The target is a DUF6916 domain-containing protein from Chloroflexota.

Target sequence: MLDKMTKDSFEPYVNQIFNLDLDGQGLVPLQLTSVVSHPAYSGYQRAAPEGATLRQEGFTLTFRGPTRPALPQRMYNLAHESIGKLDMIFLVPVGEDGHGRIYEAVFN

Starting antibody Fv, with heavy (HC) and light (LC) chains each numbered sequentially: VH: EVQLVQSGAEVKKPGSSVKVSCKASGGNFRKFFVSWVRQAPGQGLEWMGGYNILRGTLNYAQKFQGRVTITADESTSTAYMELSSLRSEDTAVYYCARSIVLEDVEEEDNLLPLEYWGQGTLVTVSS VL: DIQMTQSPSSLSASVGDRVTITCRASQSISRALNWYQQKPGKAPKLLIYDADWLYSGVPSRFSGSGSGTDFTLTISSLQPEDFATYYCQQDDNYPYTFGQGTKLEIK

The two are predicted to dock like this:
């Protein structure tokens, strides 16, 4: 599911809340603030015999969450009302601002 | 979903003690931060203390220090608050409430709001 | 202890009104400010935490703002079910402390 998703899968939902589920203990809201694509990279790309299938672009989701809890870097299960379940999302804390903490999820 | 069910109302004489229970269902009781909050009739909310069960740390409001004891029994998923040397001004509804605790987060970065509340226990202290 | 002062202590308003309740801390509490709603005979209910984060299931007409010492709860268009007492609460330092409450009554 997640490996088939692209920037376009998330871009309609910028500024919306994704709920992080702490294993049934509670929910932490994360606001999706941006979705940024990365160009296709790299060393080798496999050519298709009859036409090229382009490598899926990487992209980064940026979330803003509350200052508490300070979520450690790990895999989390998220959900969005329209997208549904987003399991095993690797969130990396990358800073904070005057409105909360900032996290990134990179999809390569 | 987490639910907190408290013991029933009590009538006590001045100088005695009361022990209120708060039984949790759902969630992982070991990861609870349990607060006790009271509300005298017609008055606001007053935090009495809290117990971080995962860390084993207790914090009491100074006003209640020496009279309040907060404990928990993990085998029954039940928190307790005992208030001793009762006075008439201790007449109030006593609530338990829960915040979640994250394992890999320092306590000062892990203070979460009181998300789930028990139904309250009326304690009346009268002669 | 951190003193929390709410204003006003009570107010009357009509359905559809915009309502603003303020809360002031005696020292900076950064963003560690929560808002609760309490109806008579019921336990308090979390509305907003960390100054402006709406708790799950709370209607979007509720909003919070502020940091440091001055905080605001706003109800953009009052509904009949919003008549209640509202409390702010800091969780920056022990002991946790509440404001004295703001009673919102129907006009």
């Amino acid at each position: 599911m997640l490996d088939k998703m692209t920037k376009d899968s998330f871009e309609p939902y910028v500024n919306q809340i994704f709920n992080l589920d702490l294993d049934g203990q509670g929910l932490v809201p994360l606001q999706l603030t941006s979705v940024v694509s990365h160009p296709a990279y790299s060393g080798y790309q496999r050519a298709a015999p009859e036409g090229a299938t382009l490598r899926q672009e990487g992209f980064t989701l940026t979330f803003r969450g509350p200052t508490r809890p300070a979520l450690p870097q790990r895999m989390y299960n998220l959900a969005h009302e329209s997208i549904g379940k987003l399991d095993m999302i690797f969130l990396v804390p990358v800073g904070e601002d005057g409105h909360g903490r900032i996290y990134e999820a990179v999809f390569n | 979903e987490v639910q907190l069910v408290q013991s029933g109302a009590e009538v006590k004489k001045p100088g005695s003690s009361v022990k209120v229970s708060c039984k949790a269902s759902g969630g992982n009781f070991r990861k609870f931060f349990v607060s006790w909050v009271r509300q005298a009739p017609g008055q606001g909310l007053e935090w009495m203390g809290g117990y971080n069960i995962l860390r084993g740390t207790l914090n009491y409001a100074q006003k209640f220090q020496g009279r309040v004891t907060i404990t928990a029994d993990e085998s029954t998923s039940t928190a307790y608050m005992e208030l001793s040397s009762l006075r008439s001004e201790d007449t109030a509804v006593y609530y338990c409430a829960r915040s979640i605790v994250l394992e890999d987060v320092e306590e000062e970065d892990n203070l979460l709001p009181l998300e789930y509340w028990g139904q309250g226990t009326l304690v009346t202290v009268s002669s | 202890d951190i003193q929390m002062t709410q204003s006003p202590s009570s107010l009357s308003a009509s359905v559809g009104d915009r309502v603003t309740i303020t809360c002031r801390a005696s020292q900076s509490i950064s963003r560690a400010l929560n808002w609760y709603q309490q109806k008579p005979g019921k336990a308090p209910k979390l509305l907003i935490y960390d100054a402006d984060w709406l708790y799950s299931g709370v209607p979007s007409r509720f909003s919070g703002s502020g940091s440091g010492t001055d905080f605001t709860l706003t109800i953009s268009s009052l509904q009949p079910e919003d008549f209640a007492t509202y409390y702010c609460q800091q969780d920056d330092n022990y002991p946790y402390t509440f404001g004295q409450g703001t009673k919102l009554e129907i006009k």

Every verdict on binding comes from scoring a predicted interface, so structures and outcomes alike are computed, not measured.

## Trial 1: LC position 50

LC D50F scores far below the starting design. In CDR-L2, LC Asp50 lies against target Pro66 and Thr67 and hydrogen-bonds to the Thr67 side chain and backbone. A phenyl ring cannot make those bonds, which may explain the drop, but the variant has no reliable pose to inspect.

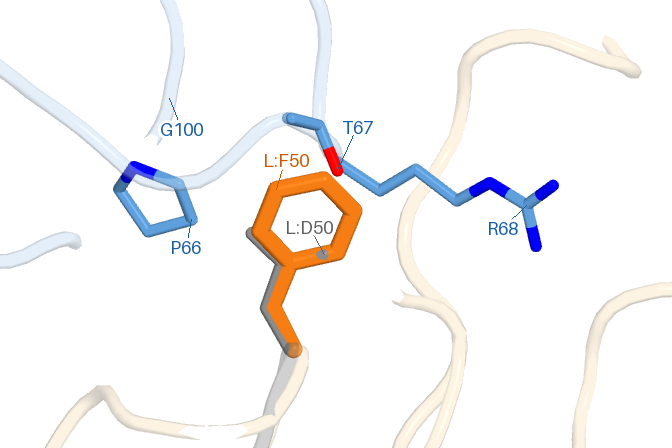
LC D50F overlaid on the earlier pose, with the old side chain gray, the new one orange, and target Pro66, Thr67, Arg68 and Gly100 blue. The close-ups each come from a single predicted structure, whose polar contacts are dashed; some don't hold up in repeat predictions, and the text doesn't count them.

## Trial 2: HC position 111

With HC L111D, computed binding goes down. HC Leu111 in CDR-H3 rests against target Arg68; aspartate keeps that contact and adds a salt bridge. However, HC Asp109 loses its backbone hydrogen bond to target Ala70, so the new charge pair may come at a cost to the neighboring loop.

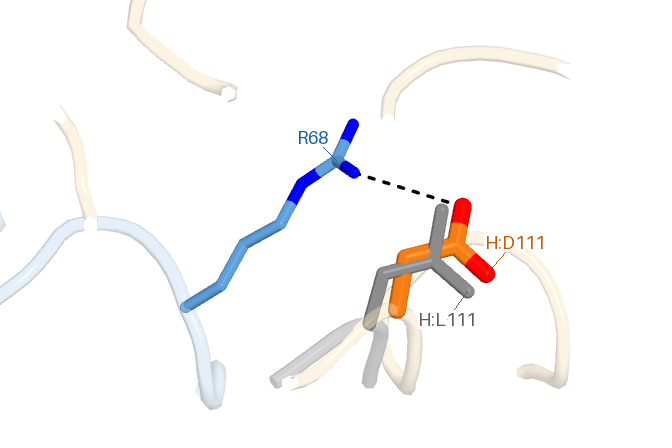
HC L111D beside target Arg68.

## Trial 3: HC position 111

HC L111F ranks higher than the start and becomes the working design. The phenylalanine only grazes target Arg68, where leucine packed against it, so the contacts do not explain the gain.

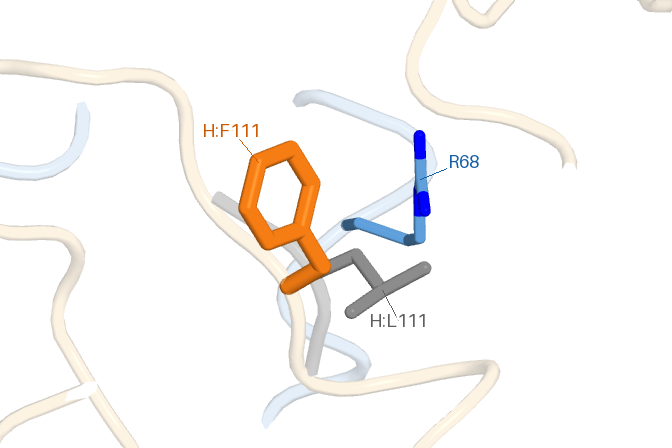
HC L111F beside target Arg68.

## Trial 4: CDR-H3 and the CDR-L2 region

The modelled interface improves with HC F111D + LC Y49W + LC D50F + LC W53L, and all four enter the working design. HC Asp111 packs against target Arg68. In the framework, LC Trp49 keeps tyrosine's contacts with target Pro29 and Pro66 and also reaches Val28 and Pro69. LC Phe50 trades the hydrogen bonds to target Thr67 for added packing on His99 and Gly100. LC Leu53 stays on target Pro29, Gly65 and Pro66, gains Ile17 and leaves Arg64, which now forms a salt bridge with LC Asp52.

Broader nonpolar coverage of the prolines plausibly outweighs CDR-H3's lost contacts with target Ala70 and Pro72, though no single substitution can take the credit. Notice that LC Phe50 and HC Asp111 each ranked lower when introduced alone: context matters.

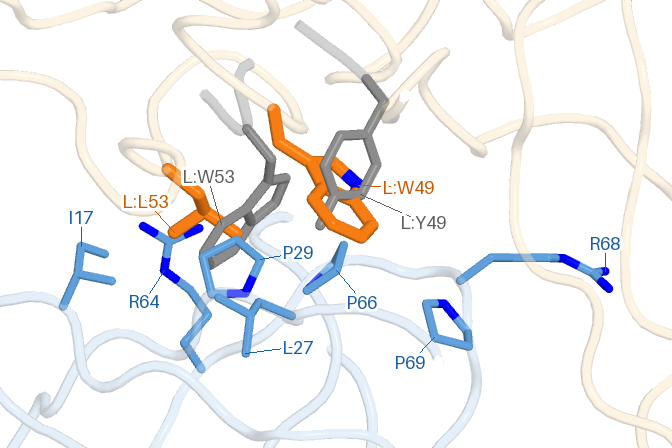
LC W53L + LC Y49W among target Ile17, Pro29, Arg64, Pro66 and Pro69.

## Trial 5: LC position 53

LC L53D sends computed binding sharply down. LC Leu53 covers a largely nonpolar patch formed by target Ile17, Pro29, Gly65 and Pro66. The variant cannot be placed with confidence, but burying a carboxylate there would probably strip it of water with little compensation.

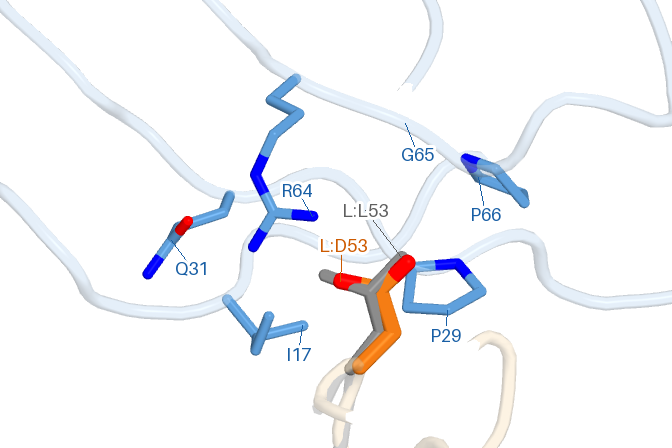
LC L53D overlaid on the earlier pose, near target Ile17, Pro29, Gly65 and Pro66.

## Trial 6: CDR-H3 and CDR-L2

HC R98Y + HC V105T + LC D52G + LC L53I ranks far lower than the working design. No dependable pose emerges, so only the old contacts offer clues. HC Arg98 hydrogen-bonds to the backbone of target Gln25, LC Asp52 pairs with target Arg64, and LC Leu53 fits the nonpolar patch, while HC Val105 merely brushes target Arg68. Disturbing any of the first three could be costly, but their effects cannot be separated.

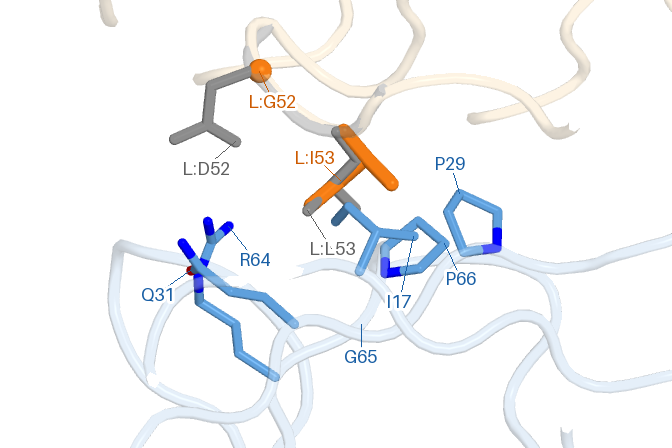
LC L53I + LC D52G overlaid on the earlier pose, near target Ile17, Pro29, Arg64 and Pro66.

## Trial 7: HC position 112

Computed binding goes up with HC L112T, which is carried forward. HC Leu112 leaned on target Arg68, whereas the smaller threonine sits against Pro69. HC Asp109 regains its backbone bond to target Ala70 and a salt bridge with Arg101, and HC Val105 returns to target Pro72, although HC Asp111 packs less against target Arg68. The benefit may come from letting the whole CDR-H3 loop settle.

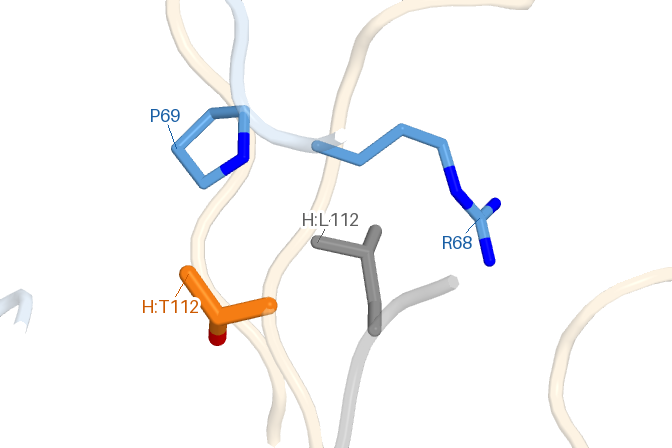
HC L112T beside target Arg68 and Pro69.

## Trial 8: LC position 56

LC S56G scores about level with the working design and is not kept. Serine and glycine both only skim target Asn19 and Leu27, suggesting that this CDR-L2 side chain contributes little. Elsewhere, added packing on target Ala70 and Leu27 may offset the loss of the salt bridge between HC Asp111 and target Arg68.

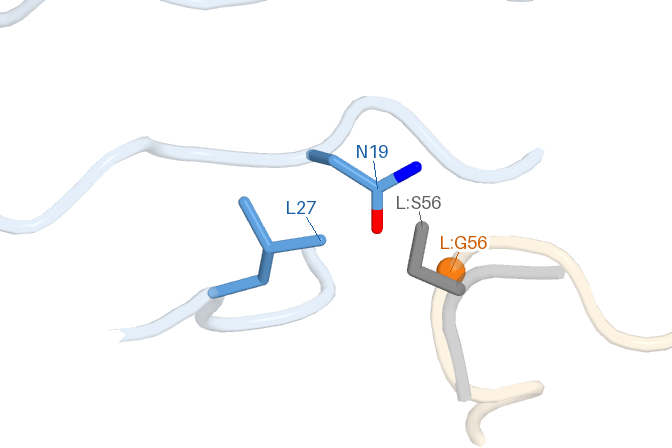
LC S56G near target Asn19 and Leu27.

## Trial 9: LC position 53

The modelled interface deteriorates badly with LC L53T. Leucine contacts target Pro29, Gly65 and Pro66, while the variant's placement is uncertain. Threonine is shorter, polar and branched near the backbone, so it probably covers this patch poorly even without a charge.

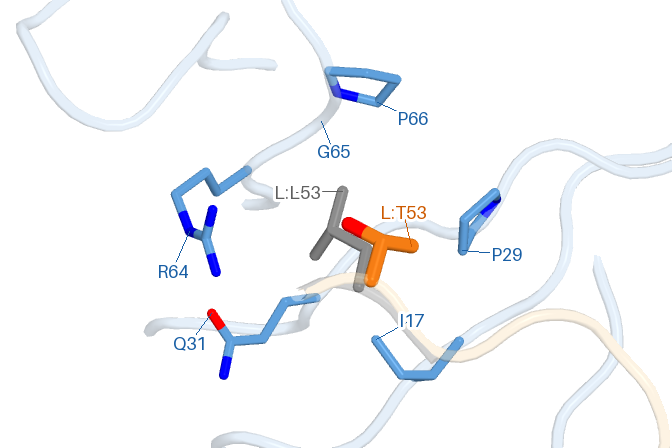
LC L53T overlaid on the earlier pose, near target Pro29, Gly65 and Pro66.

## Trial 10: LC position 53

LC L53W, which restores the starting residue, scores far below the working design. It yields no trustworthy pose, although tryptophan originally touched the same target Pro29, Gly65 and Pro66 that leucine now covers. One possibility is that the bulkier LC Trp49 and LC Phe50 leave too little room for another large ring.

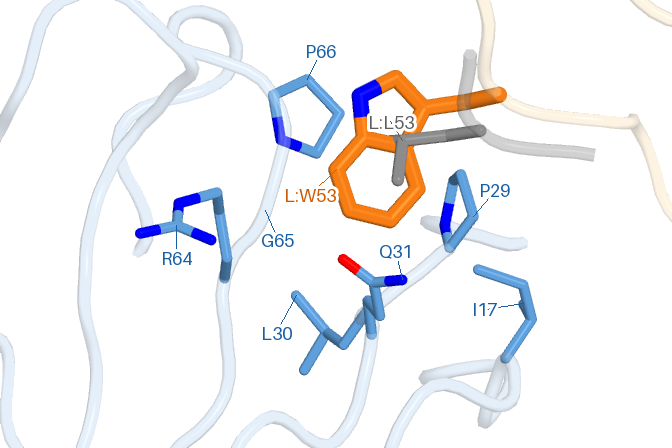
LC L53W near target Pro29, Arg64, Gly65 and Pro66.

## Trial 11: HC position 111

HC D111T leaves computed binding essentially unchanged, so aspartate stays. The salt bridge to target Arg68 becomes a hydrogen bond, and LC Trp49 gains a hydrogen bond to that arginine's backbone. A negative charge therefore seems dispensable here.

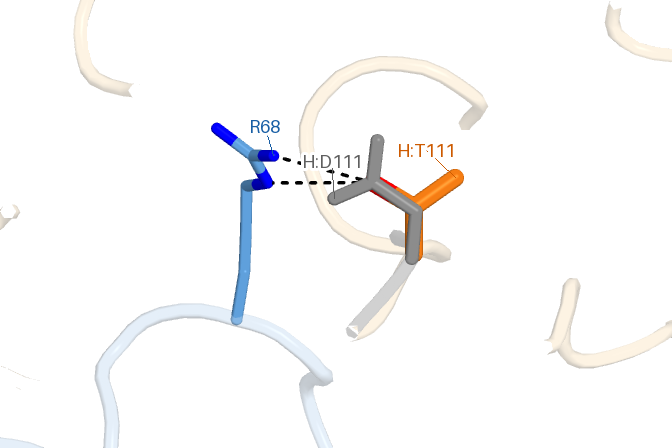
HC D111T beside target Arg68.

## Trial 12: LC position 49

With LC W49D, the design ranks far lower. LC Trp49 spans target Val28, Pro29, Pro66 and Pro69. No convincing pose is found for the variant, but a small, charged aspartate is unlikely to replace that broad hydrophobic contact.

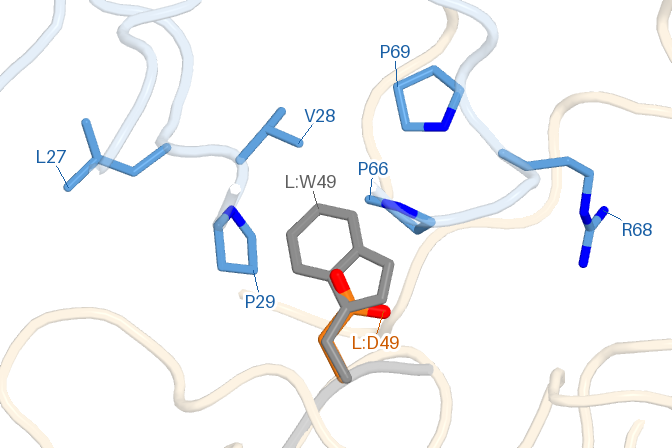
LC W49D overlaid on the earlier pose, near target Val28, Pro29, Pro66 and Pro69.

## Trial 13: HC position 28

HC N28S ranks about the same as the working design and is not adopted. This CDR-H1 position hydrogen-bonds to target Gln25 through its backbone both before and after, which probably explains why the side chain swap matters little.

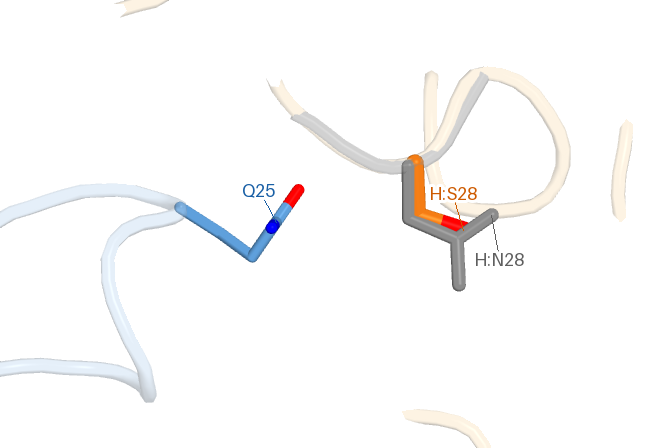
HC N28S beside target Gln25.

## Trial 14: CDR-H3 and the CDR-L2 region

Computed binding goes down steeply with HC D104E + LC W49Y + LC F50D + LC L53W. HC Glu104 reaches target Pro72, where aspartate had no steady contact. The LC substitutions restore the starting residues, recovering hydrogen bonds to target Thr67 and packing on Arg64 but giving up their packing on Val28, Pro69, His99 and Gly100. That lost coverage is a plausible cause, although the HC substitution may also contribute.

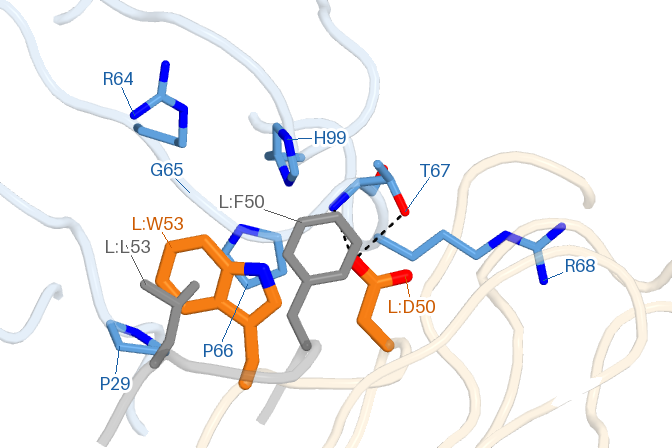
LC L53W + LC F50D among target Pro29, Arg64, Pro66, Thr67 and His99.

## What the predictions favor

The best design is that of trial 7, which carries HC L111D + HC L112T + LC Y49W + LC D50F + LC W53L. It scores far above the start and has a confidently modelled interface.

Final sequence: VH: EVQLVQSGAEVKKPGSSVKVSCKASGGNFRKFFVSWVRQAPGQGLEWMGGYNILRGTLNYAQKFQGRVTITADESTSTAYMELSSLRSEDTAVYYCARSIVLEDVEEEDNDTPLEYWGQGTLVTVSS VL: DIQMTQSPSSLSASVGDRVTITCRASQSISRALNWYQQKPGKAPKLLIWFADLLYSGVPSRFSGSGSGTDFTLTISSLQPEDFATYYCQQDDNYPYTFGQGTKLEIK

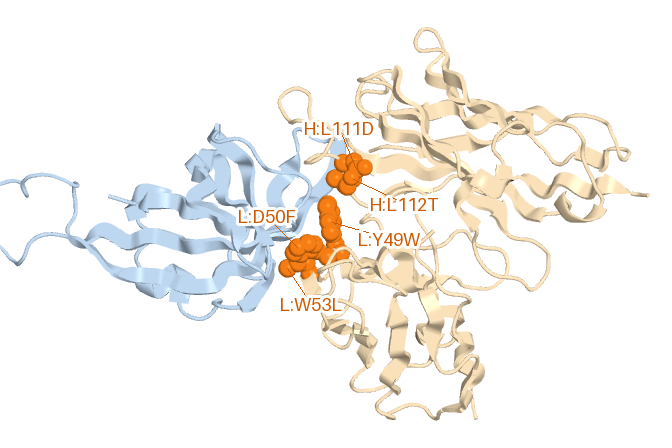
The final complex, with the target pale blue, the binder pale orange and side chains that differ from the start as orange spheres.

The predictions favor a fitted hydrophobic surface over target Pro29, Pro66 and Pro69: a broad aromatic at LC 49 and leucine at LC 53, accompanied by phenylalanine at LC 50. They disfavor aspartate at LC 49, phenylalanine introduced alone at LC 50, and aspartate, threonine or tryptophan at LC 53 within this cluster.

In CDR-H3, they prefer threonine to leucine at HC 112, with HC Asp109 bonded to target Ala70 and Arg101. HC 111 can then meet target Arg68 with either aspartate or threonine, while LC 56 and HC 28 tolerate the small residues tried.

The best model also retains nonpolar HC Ile100 and HC Leu102 on target Leu22, HC Arg98 on target Gln25, and acidic LC Asp52 and LC Asp91 opposite target Arg64 and Arg68. None of these is tested alone, so the cautious course is to preserve them.